# Shaping a nanobody against an ArsR-type domain

The target is an HTH arsR-type domain-containing protein from an unclassified Bacteroidota bacterium, and the sequence here may be just one domain of it. The binder is a 123-residue nanobody.

Target: MKIVFELTGVNKFQNGGLNGELNGELNKGQQKVFKEIILKPGINASLISKKLNIPFSTVDKHIRVLLKLSIIERRGSKKTGGYYAI

Starting nanobody: QVQLQESGGGLVQAGGSLRLSCAASERSVSRMTVGWFRQAPGREREFLAQIIGLVDLPYYAESVKDRTTISRDNAKNTVYLEMNNLNADDTGIYFCAASRRRRRLKEEEVDYWGQGTQVTVSS

A model of the two together, with the target as the first chain:
Amino acid sequence: MKIVFELTGVNKFQNGGLNGELNGELNKGQQKVFKEIILKPGINASLISKKLNIPFSTVDKHIRVLLKLSIIERRGSKKTGGYYAI
Amino acid sequence: QVQLQESGGGLVQAGGSLRLSCAASERSVSRMTVGWFRQAPGREREFLAQIIGLVDLPYYAESVKDRTTISRDNAKNTVYLEMNNLNADDTGIYFCAASRRRRRLKEEEVDYWGQGTQVTVSS
């Protein structure tokens, strides 16, 4: 059982219970990751991690948020796929 | 229903500058890609500049990048286009465009168009 009051965003997206509050913006790390995807369609998380000098786990967390917000999508195989801005 | 209203057009002297505004009726536009196209009589509409939502990443057509700036004021829900060193070839109707896509705008991917504002460059 977990307190989820931080997930009380005004708009319901995708799953409703996720804090998808978009009043402001993506945080700085999320923005950096998103910009890389815009600039190089098909980029994978490993390359983003290298280019930004950010730990892979952090990049992966940002990508999960971007996917949840439906502003990027993954295409291709699990092994050779990459991310695209929608 | 999203509406886009351009303003700031008119007669401008050669060598001068223009500053156009695109006011959006809906806050949702702040998360969209907003850009500018222009069309001279008898010519195809051409892309000039865009700013991608959520990250405010600008992109410019090569032909105008050295003298053009696009910016967004989220408080006013407005996007601006500034272009310097104008010449007669810059005469035309300037259109604001918005798309839910967050990548380089293509005319066929534009979801909303403004009515356009005339810019005339005189010598």
């Amino acid at each position: 059982m977990k307190i989820v009051f931080e997930l009380t965003g005004v708009n319901k997206f995708q799953n409703g219970g996720l804090n998808g509050e978009l009043n402001g913006e993506l945080n700085k790390g999320q923005q950096k990751v998103f910009k890389e995807i815009i600039l190089k369609p098909g980029i994978n998380a490993s390359l983003i991690s290298k280019k930004l000098n950010i730990p892979f786990s952090t990049v992966d967390k940002h990508i999960r948020v971007l996917l949840k917000l439906s502003i990027i999508e993954r295409r291709g195989s699990k092994k050779t796929g990459g991310y695209y801005a929608i | 229903q999203v509406q886009l209203q351009e303003s700031g057009g008119g007669l401008v002297q050669a060598g001068g500058s223009l500053r156009l505004s695109c006011a959006a009726s809906e806050r949702s536009v702040s998360r969209m890609t907003v850009g500018w196209f222009r069309q001279a009589p008898g010519r195809e509409r051409e892309f000039l500049a865009q700013i991608i939502g959520l990250v405010d990443l600008p992109y410019y057509a090569e032909s105008v990048k050295d003298r053009t700036t696009i910016s967004r004021d989220n408080a006013k829900n407005t996007v601006y286009l500034e272009m310097n060193n104008l010449n007669a070839d810059d005469t035309g109707i300037y259109f604001c465009a918005a798309s839910r896509r967050r990548r380089r705008l293509k005319e066929e991917e534009v979801d909303y168009w403004g009515q356009g504002t005339q810019v005339t460059v005189s010598s």

Numbering runs sequentially along each chain, with no antibody scheme. Every structure and binding effect here is a computational prediction, and none comes from an experiment.

The site centers on a target helix carrying Q31, F34, K35, I38 and L39, with I71 nearby and A85 and I86 at the chain's end. In the starting binder, CDR2 residues I52, L54, V55 and L57 cover the helix. In CDR3, R102 rests on target F34 and makes a backbone-to-backbone hydrogen bond with target I86, while R103 sits near the like-charged target R75.

Each design changes the current lead, initially the starting nanobody, and is compared with it.

## The two contact loops

Could R101L weaken the interaction with the target? Yes, it is predicted to. This CDR3 arginine only grazes target I86. Leucine might seem a natural partner for isoleucine, but the design has no reliable placement on the target, so contacts cannot explain the loss.

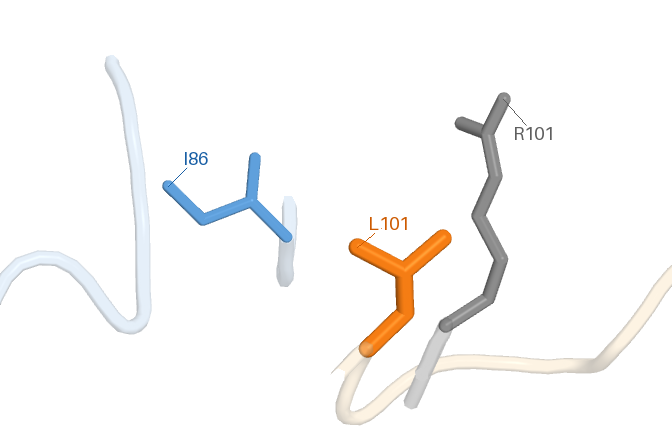
R101L near target I86, with the old side chain gray, the new one orange and target residues blue, as in all the close-ups. Here and below, any dashes link polar atoms that lie close in one sampled model; the text goes by what most predictions agree on, which may be fewer bonds.

Suppose V55R/R100K/R103G were introduced. What would happen to binding? It would probably weaken sharply. Binder V55 lies against target Q31, F34 and K35, so an arginine there would bring bulk and positive charge beside a lysine. In CDR3, R100 only brushes target I86, and glycine at 103 removes the charge near target R75. No dependable complex emerges, and the blame cannot be divided.

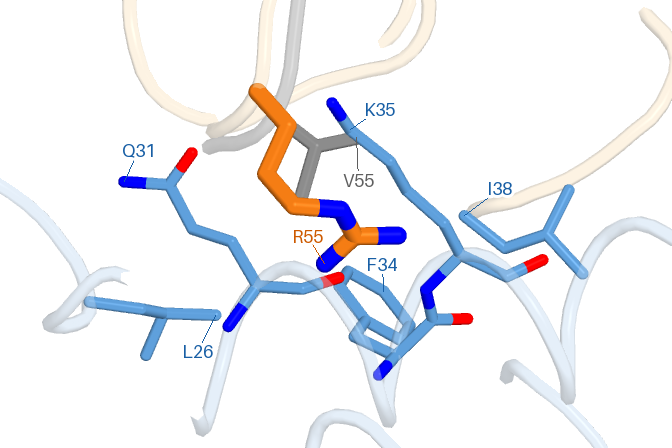
V55R laid onto the earlier pose, near target Q31, F34 and K35.

What's the likely effect of G53E/L57F? Likely a loss in binding. Binder G53 just reaches target F34, and L57 nestles against target I38 and L39. Both replacements are larger, and one adds charge near a nonpolar surface. Crowding is plausible, though the new arrangement is too uncertain to show it.

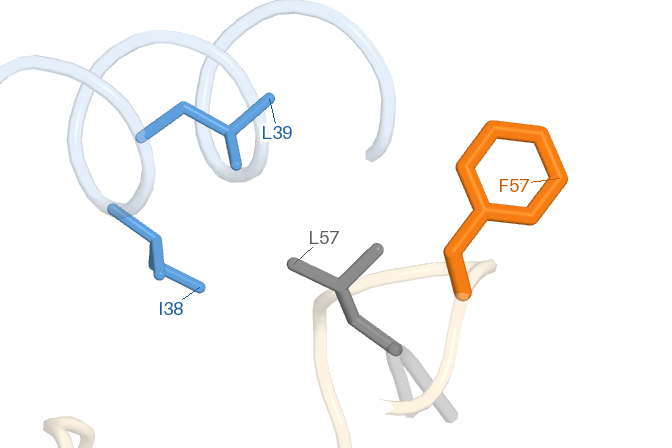
L57F laid onto the earlier pose, beside target I38 and L39.

## CDR2 along the helix

Does the Y59F variant show enhanced affinity over the current lead? Yes, the prediction is enhanced affinity. Binder Y59 has no consistent target contact, whereas F59 settles onto target I38 and L39. Dropping the hydroxyl probably lets the ring join this greasy patch without burying a polar group. Binder R103 also gains contact with target A85. Y59F is carried forward.

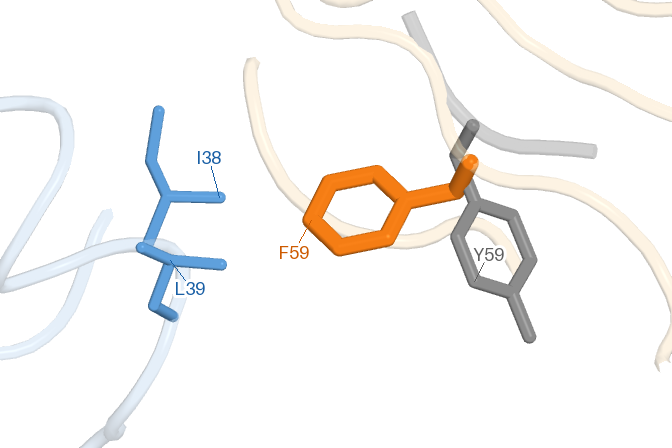
Y59F beside target I38 and L39.

Could I52M/L54F weaken the interaction? Yes, and the predicted loss is large. Binder I52 leans on target I38, and L54 on target F34 and I71. Both replacements remain hydrophobic, yet the model cannot place the binder with confidence. Matching the surface's greasiness is apparently not enough, though either change could be responsible.

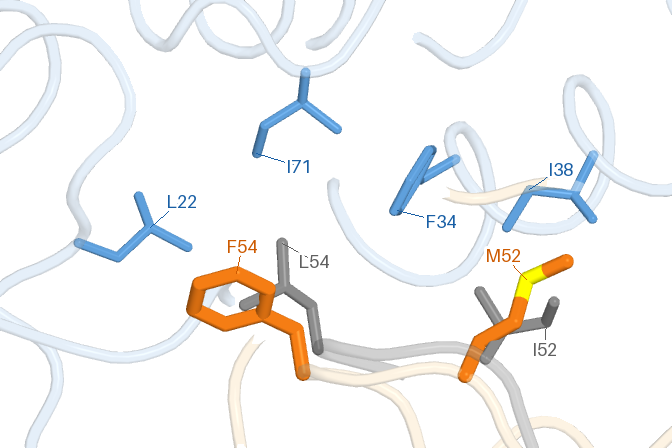
I52M/L54F laid onto the earlier pose, near target F34, I38 and I71.

Suppose L54F/R101K/R103G were introduced. How would binding respond? It would probably fall steeply. Besides replacing the leucine on target F34 and I71, this shortens binder R101, which now lies against target I86. It also removes the R103 side chain, which touches target A85 and hydrogen-bonds to its backbone. With three changes and no trustworthy pose, the cause stays open.

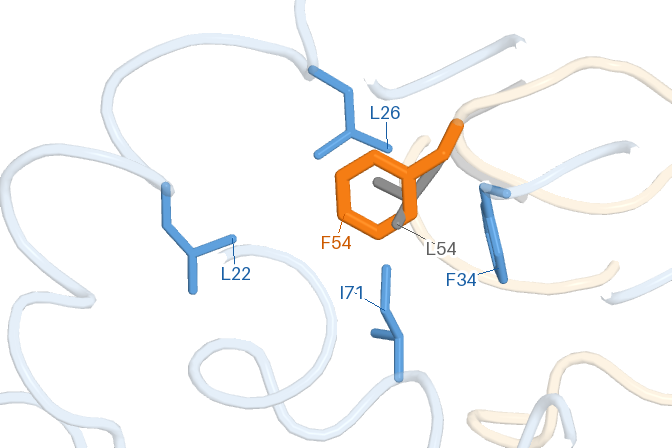
L54F near target L22, L26, F34 and I71.

## CDR3 at the target's C-terminus

What's the likely effect of R101D? Likely a large loss in binding. Arginine's long side chain lies against target I86, while the short aspartate hardly reaches it. I86 ends the modelled chain, so a negative charge may also be unwelcome near its terminal carboxylate. Binder R102 gains contact with target I71 and a hydrogen bond to the I86 backbone, but these do not compensate.

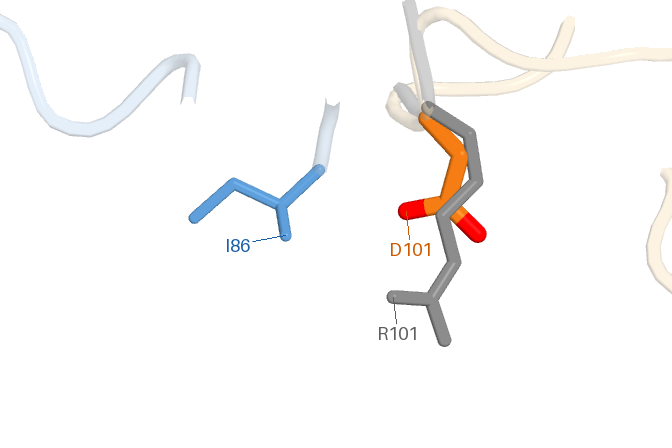
R101D beside target I86.

Does R102Y improve affinity over the current lead? Yes, according to the prediction. Tyrosine at this CDR3 position keeps the contact with target F34 and the backbone hydrogen bond with target I86, and adds packing on target I71. A broad ring probably suits these nonpolar neighbors better than a flexible, charged chain. Although binder R103 loses its packing on target A85, R102Y joins the lead.

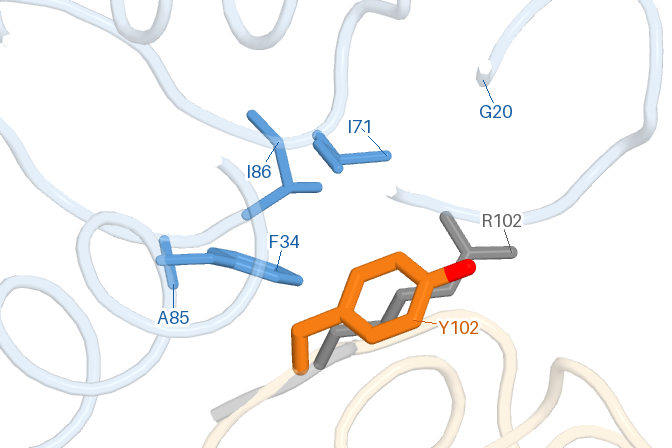
R102Y among target F34, I71, A85 and I86.

Could Y102P weaken the interaction? Yes, it likely weakens it severely. Proline still touches target F34 but loses both the I71 contact and the backbone hydrogen bond with I86. It has no backbone NH to donate and it restricts the loop's shape, either of which could break that pairing.

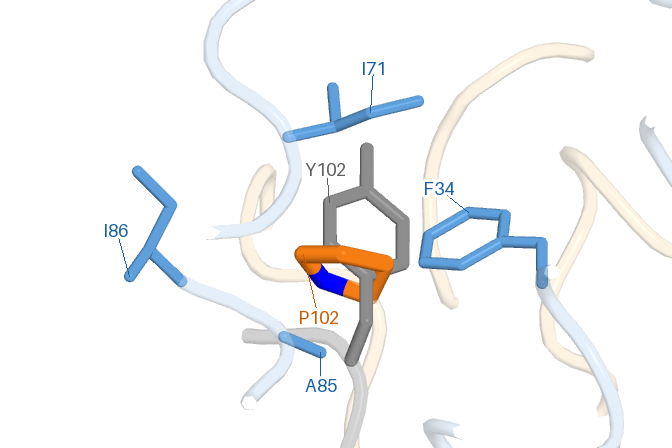
Y102P near target F34, I71, A85 and I86.

Suppose L105I were introduced. What would happen to binding? Probably little change at all. Neither side chain at this CDR3 position makes lasting contact with the target, so exchanging similar hydrophobic residues has little to disturb. The lead keeps L105.

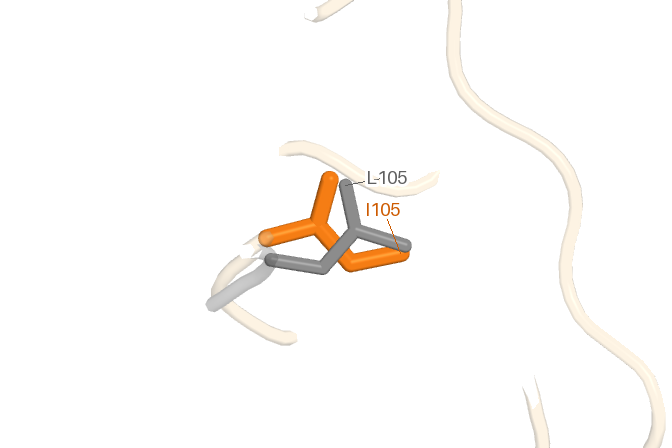
L105I, with the old binder laid onto the new pose and no target residue close enough to draw.

## CDR2 around target F34 and K35

What's the likely effect of I52T/L54Y? Likely a gain in binding. Binder position 52 by now only skims target I38, and threonine does the same. Y54 retains leucine's contacts with target F34 and I71 and extends to L26 in a target loop. That wider reach is an appealing explanation, though this design does not separate the changes. Both are kept.

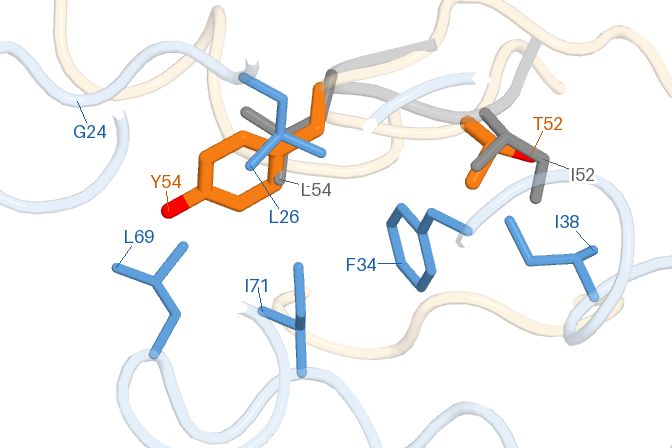
I52T/L54Y near target L26, F34, I38 and I71.

Does V55T/S99A/Y112R show enhanced affinity over the current lead? Yes, the computed affinity improves. Threonine is about valine's size but more polar, and at binder position 55 it stays on target F34 and K35 while giving up Q31. Next door, binder D56 forms a salt bridge with target K35, and R103 gains packing on target I86. CDR3 positions 99 and 112 have no regular target contact before or after, but could act through loop shape. All three go forward, with the credit unassigned.

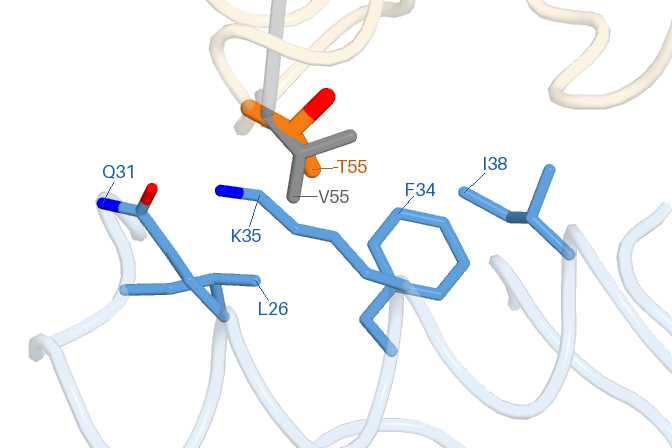
V55T near target Q31, F34 and K35.

Could S30G/Y54H/Y102H weaken the interaction? Yes, a large loss is expected. Binder Y54 now also covers target G24, a contact that histidine loses, while H102 keeps tyrosine's partners. G30 in CDR1 gives up a faint contact with target E25.

Elsewhere, binder L57 leaves target K35 and F59 leaves target L39, while binder R27 gains a salt bridge with target E25 and T52 packs on target I38. Smaller, more polar rings may cover the hydrophobic surface less well, but the three changes are not separated.

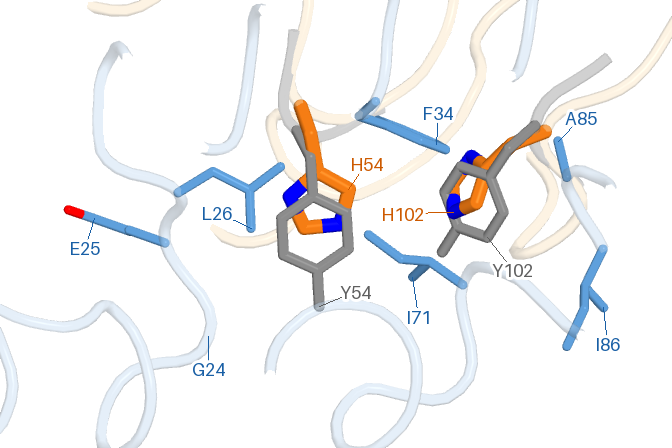
Y54H/Y102H near target G24, L26, F34, I71 and I86.

Suppose Y54L/T55I were introduced. What would happen to binding? It would probably weaken. L54 loses target L26, although I55 adds target Q31 and I38 to its contacts. The binder shifts, and its D56 salt bridge with target K35 disappears. Extra hydrophobic contact at 55 does not appear to offset what the pair gives up.

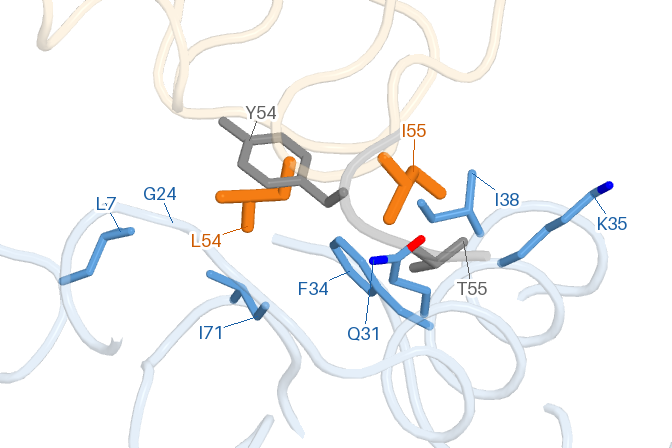
Y54L/T55I near target G24, Q31, F34, K35, I38 and I71.

## The contacts with target I86 and F34

What's the likely effect of R101Y? Likely no real change in binding. Tyrosine lies against target I86 as arginine does, suggesting that a large side chain can serve here without a positive charge. Binder R31 gains a salt bridge with target E25, and binder T55 and N74 gain hydrogen bonds to target N23, with no net benefit. R101 stays.

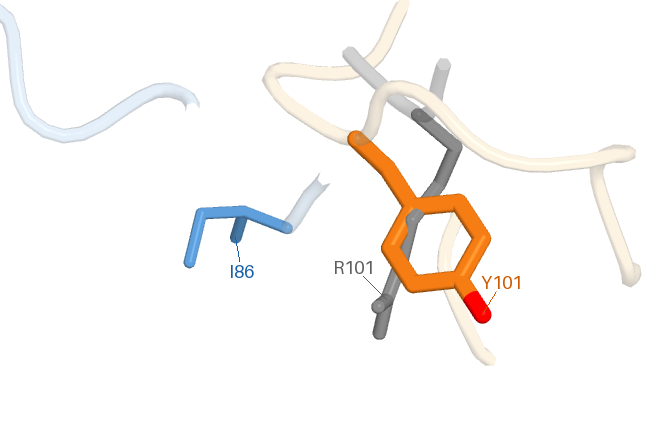
R101Y beside target I86.

Does Y54L alone enhance affinity over the current lead? No, predicted affinity is diminished. Leucine touches the same target residues, G24, L26, F34 and I71, but the binder shifts. Its D56 loses target K35 and its F59 loses target L39, while its R31 gains a hydrogen bond to the target L22 backbone. This single change supports tyrosine at 54, perhaps because it seats CDR2 where the neighboring contacts can form.

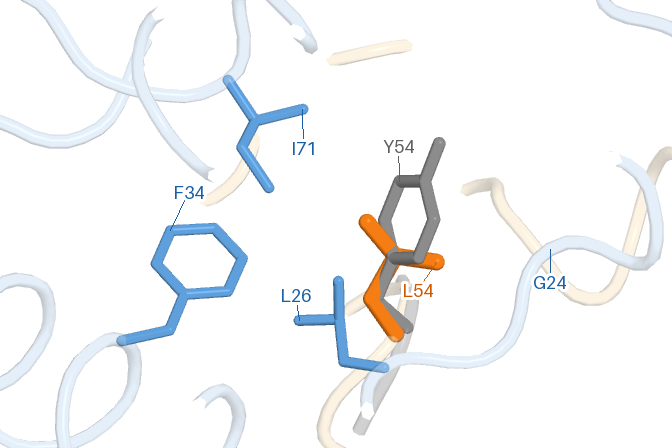
Y54L near target G24, L26, F34 and I71, with the old binder laid onto the new pose.

Could T52S/T55R weaken the interaction? Yes, it likely weakens it greatly. Serine trims a binder residue that scarcely meets target I38, and arginine replaces the compact threonine on target F34 and K35. No credible pose results. Both designs containing R55 fare very poorly, consistent with crowding or repulsion near target K35, but neither tests it alone.

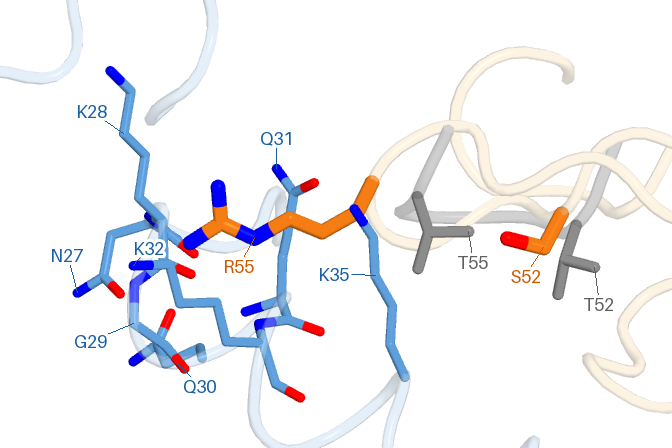
T52S/T55R laid onto the earlier pose, near target K28, Q31, K32 and K35.

Suppose R101G were introduced. What would happen to binding? It would probably weaken. Without a side chain, binder position 101 keeps only a glancing contact with target I86, and the loop may become more flexible. Arginine and tyrosine both outperform glycine, leucine and aspartate here, which suggests that reach matters.

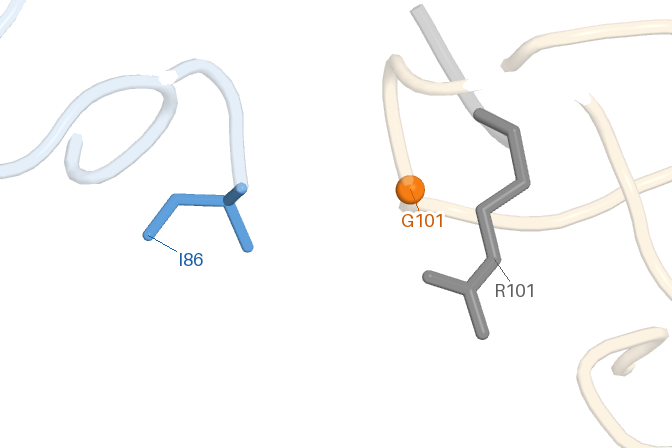
R101G beside target I86.

## What this target wants

The best design overall carries I52T/L54Y/V55T/Y59F/S99A/R102Y/Y112R. Its modelled interface is confident, and it is predicted to bind far better than the starting nanobody.

Final nanobody: QVQLQESGGGLVQAGGSLRLSCAASERSVSRMTVGWFRQAPGREREFLAQITGYTDLPFYAESVKDRTTISRDNAKNTVYLEMNNLNADDTGIYFCAAARRYRRLKEEEVDRWGQGTQVTVSS

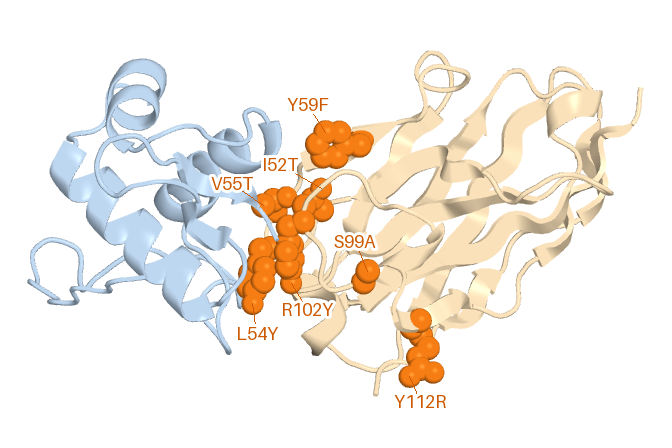
The whole final complex, with the target pale blue, the binder pale orange and side chains that differ from the start as orange spheres.

The predictions favor tyrosines at binder positions 54 and 102, both against target F34 and I71, with Y54 extending to target G24 and L26. They also favor nonpolar cover for target I38 and L39, supplied by binder L57 and F59. Beside target K35, the preferred arrangement is a compact residue at binder 55 and a salt bridge from D56.

At target I86, the predictions favor a large side chain at binder 101, arginine or tyrosine, and a backbone at 102 that can hydrogen-bond. Binder R103 also packs there despite its proximity to target R75, and both designs that remove it, alongside other changes, do much worse.

The clearest things to avoid are proline at binder 102, aspartate, glycine or leucine at 101, and a return to leucine at 54. Arginine at 55, phenylalanine at 54 and histidines at 54 and 102 also look unfavorable, though they appear only in combination with other changes.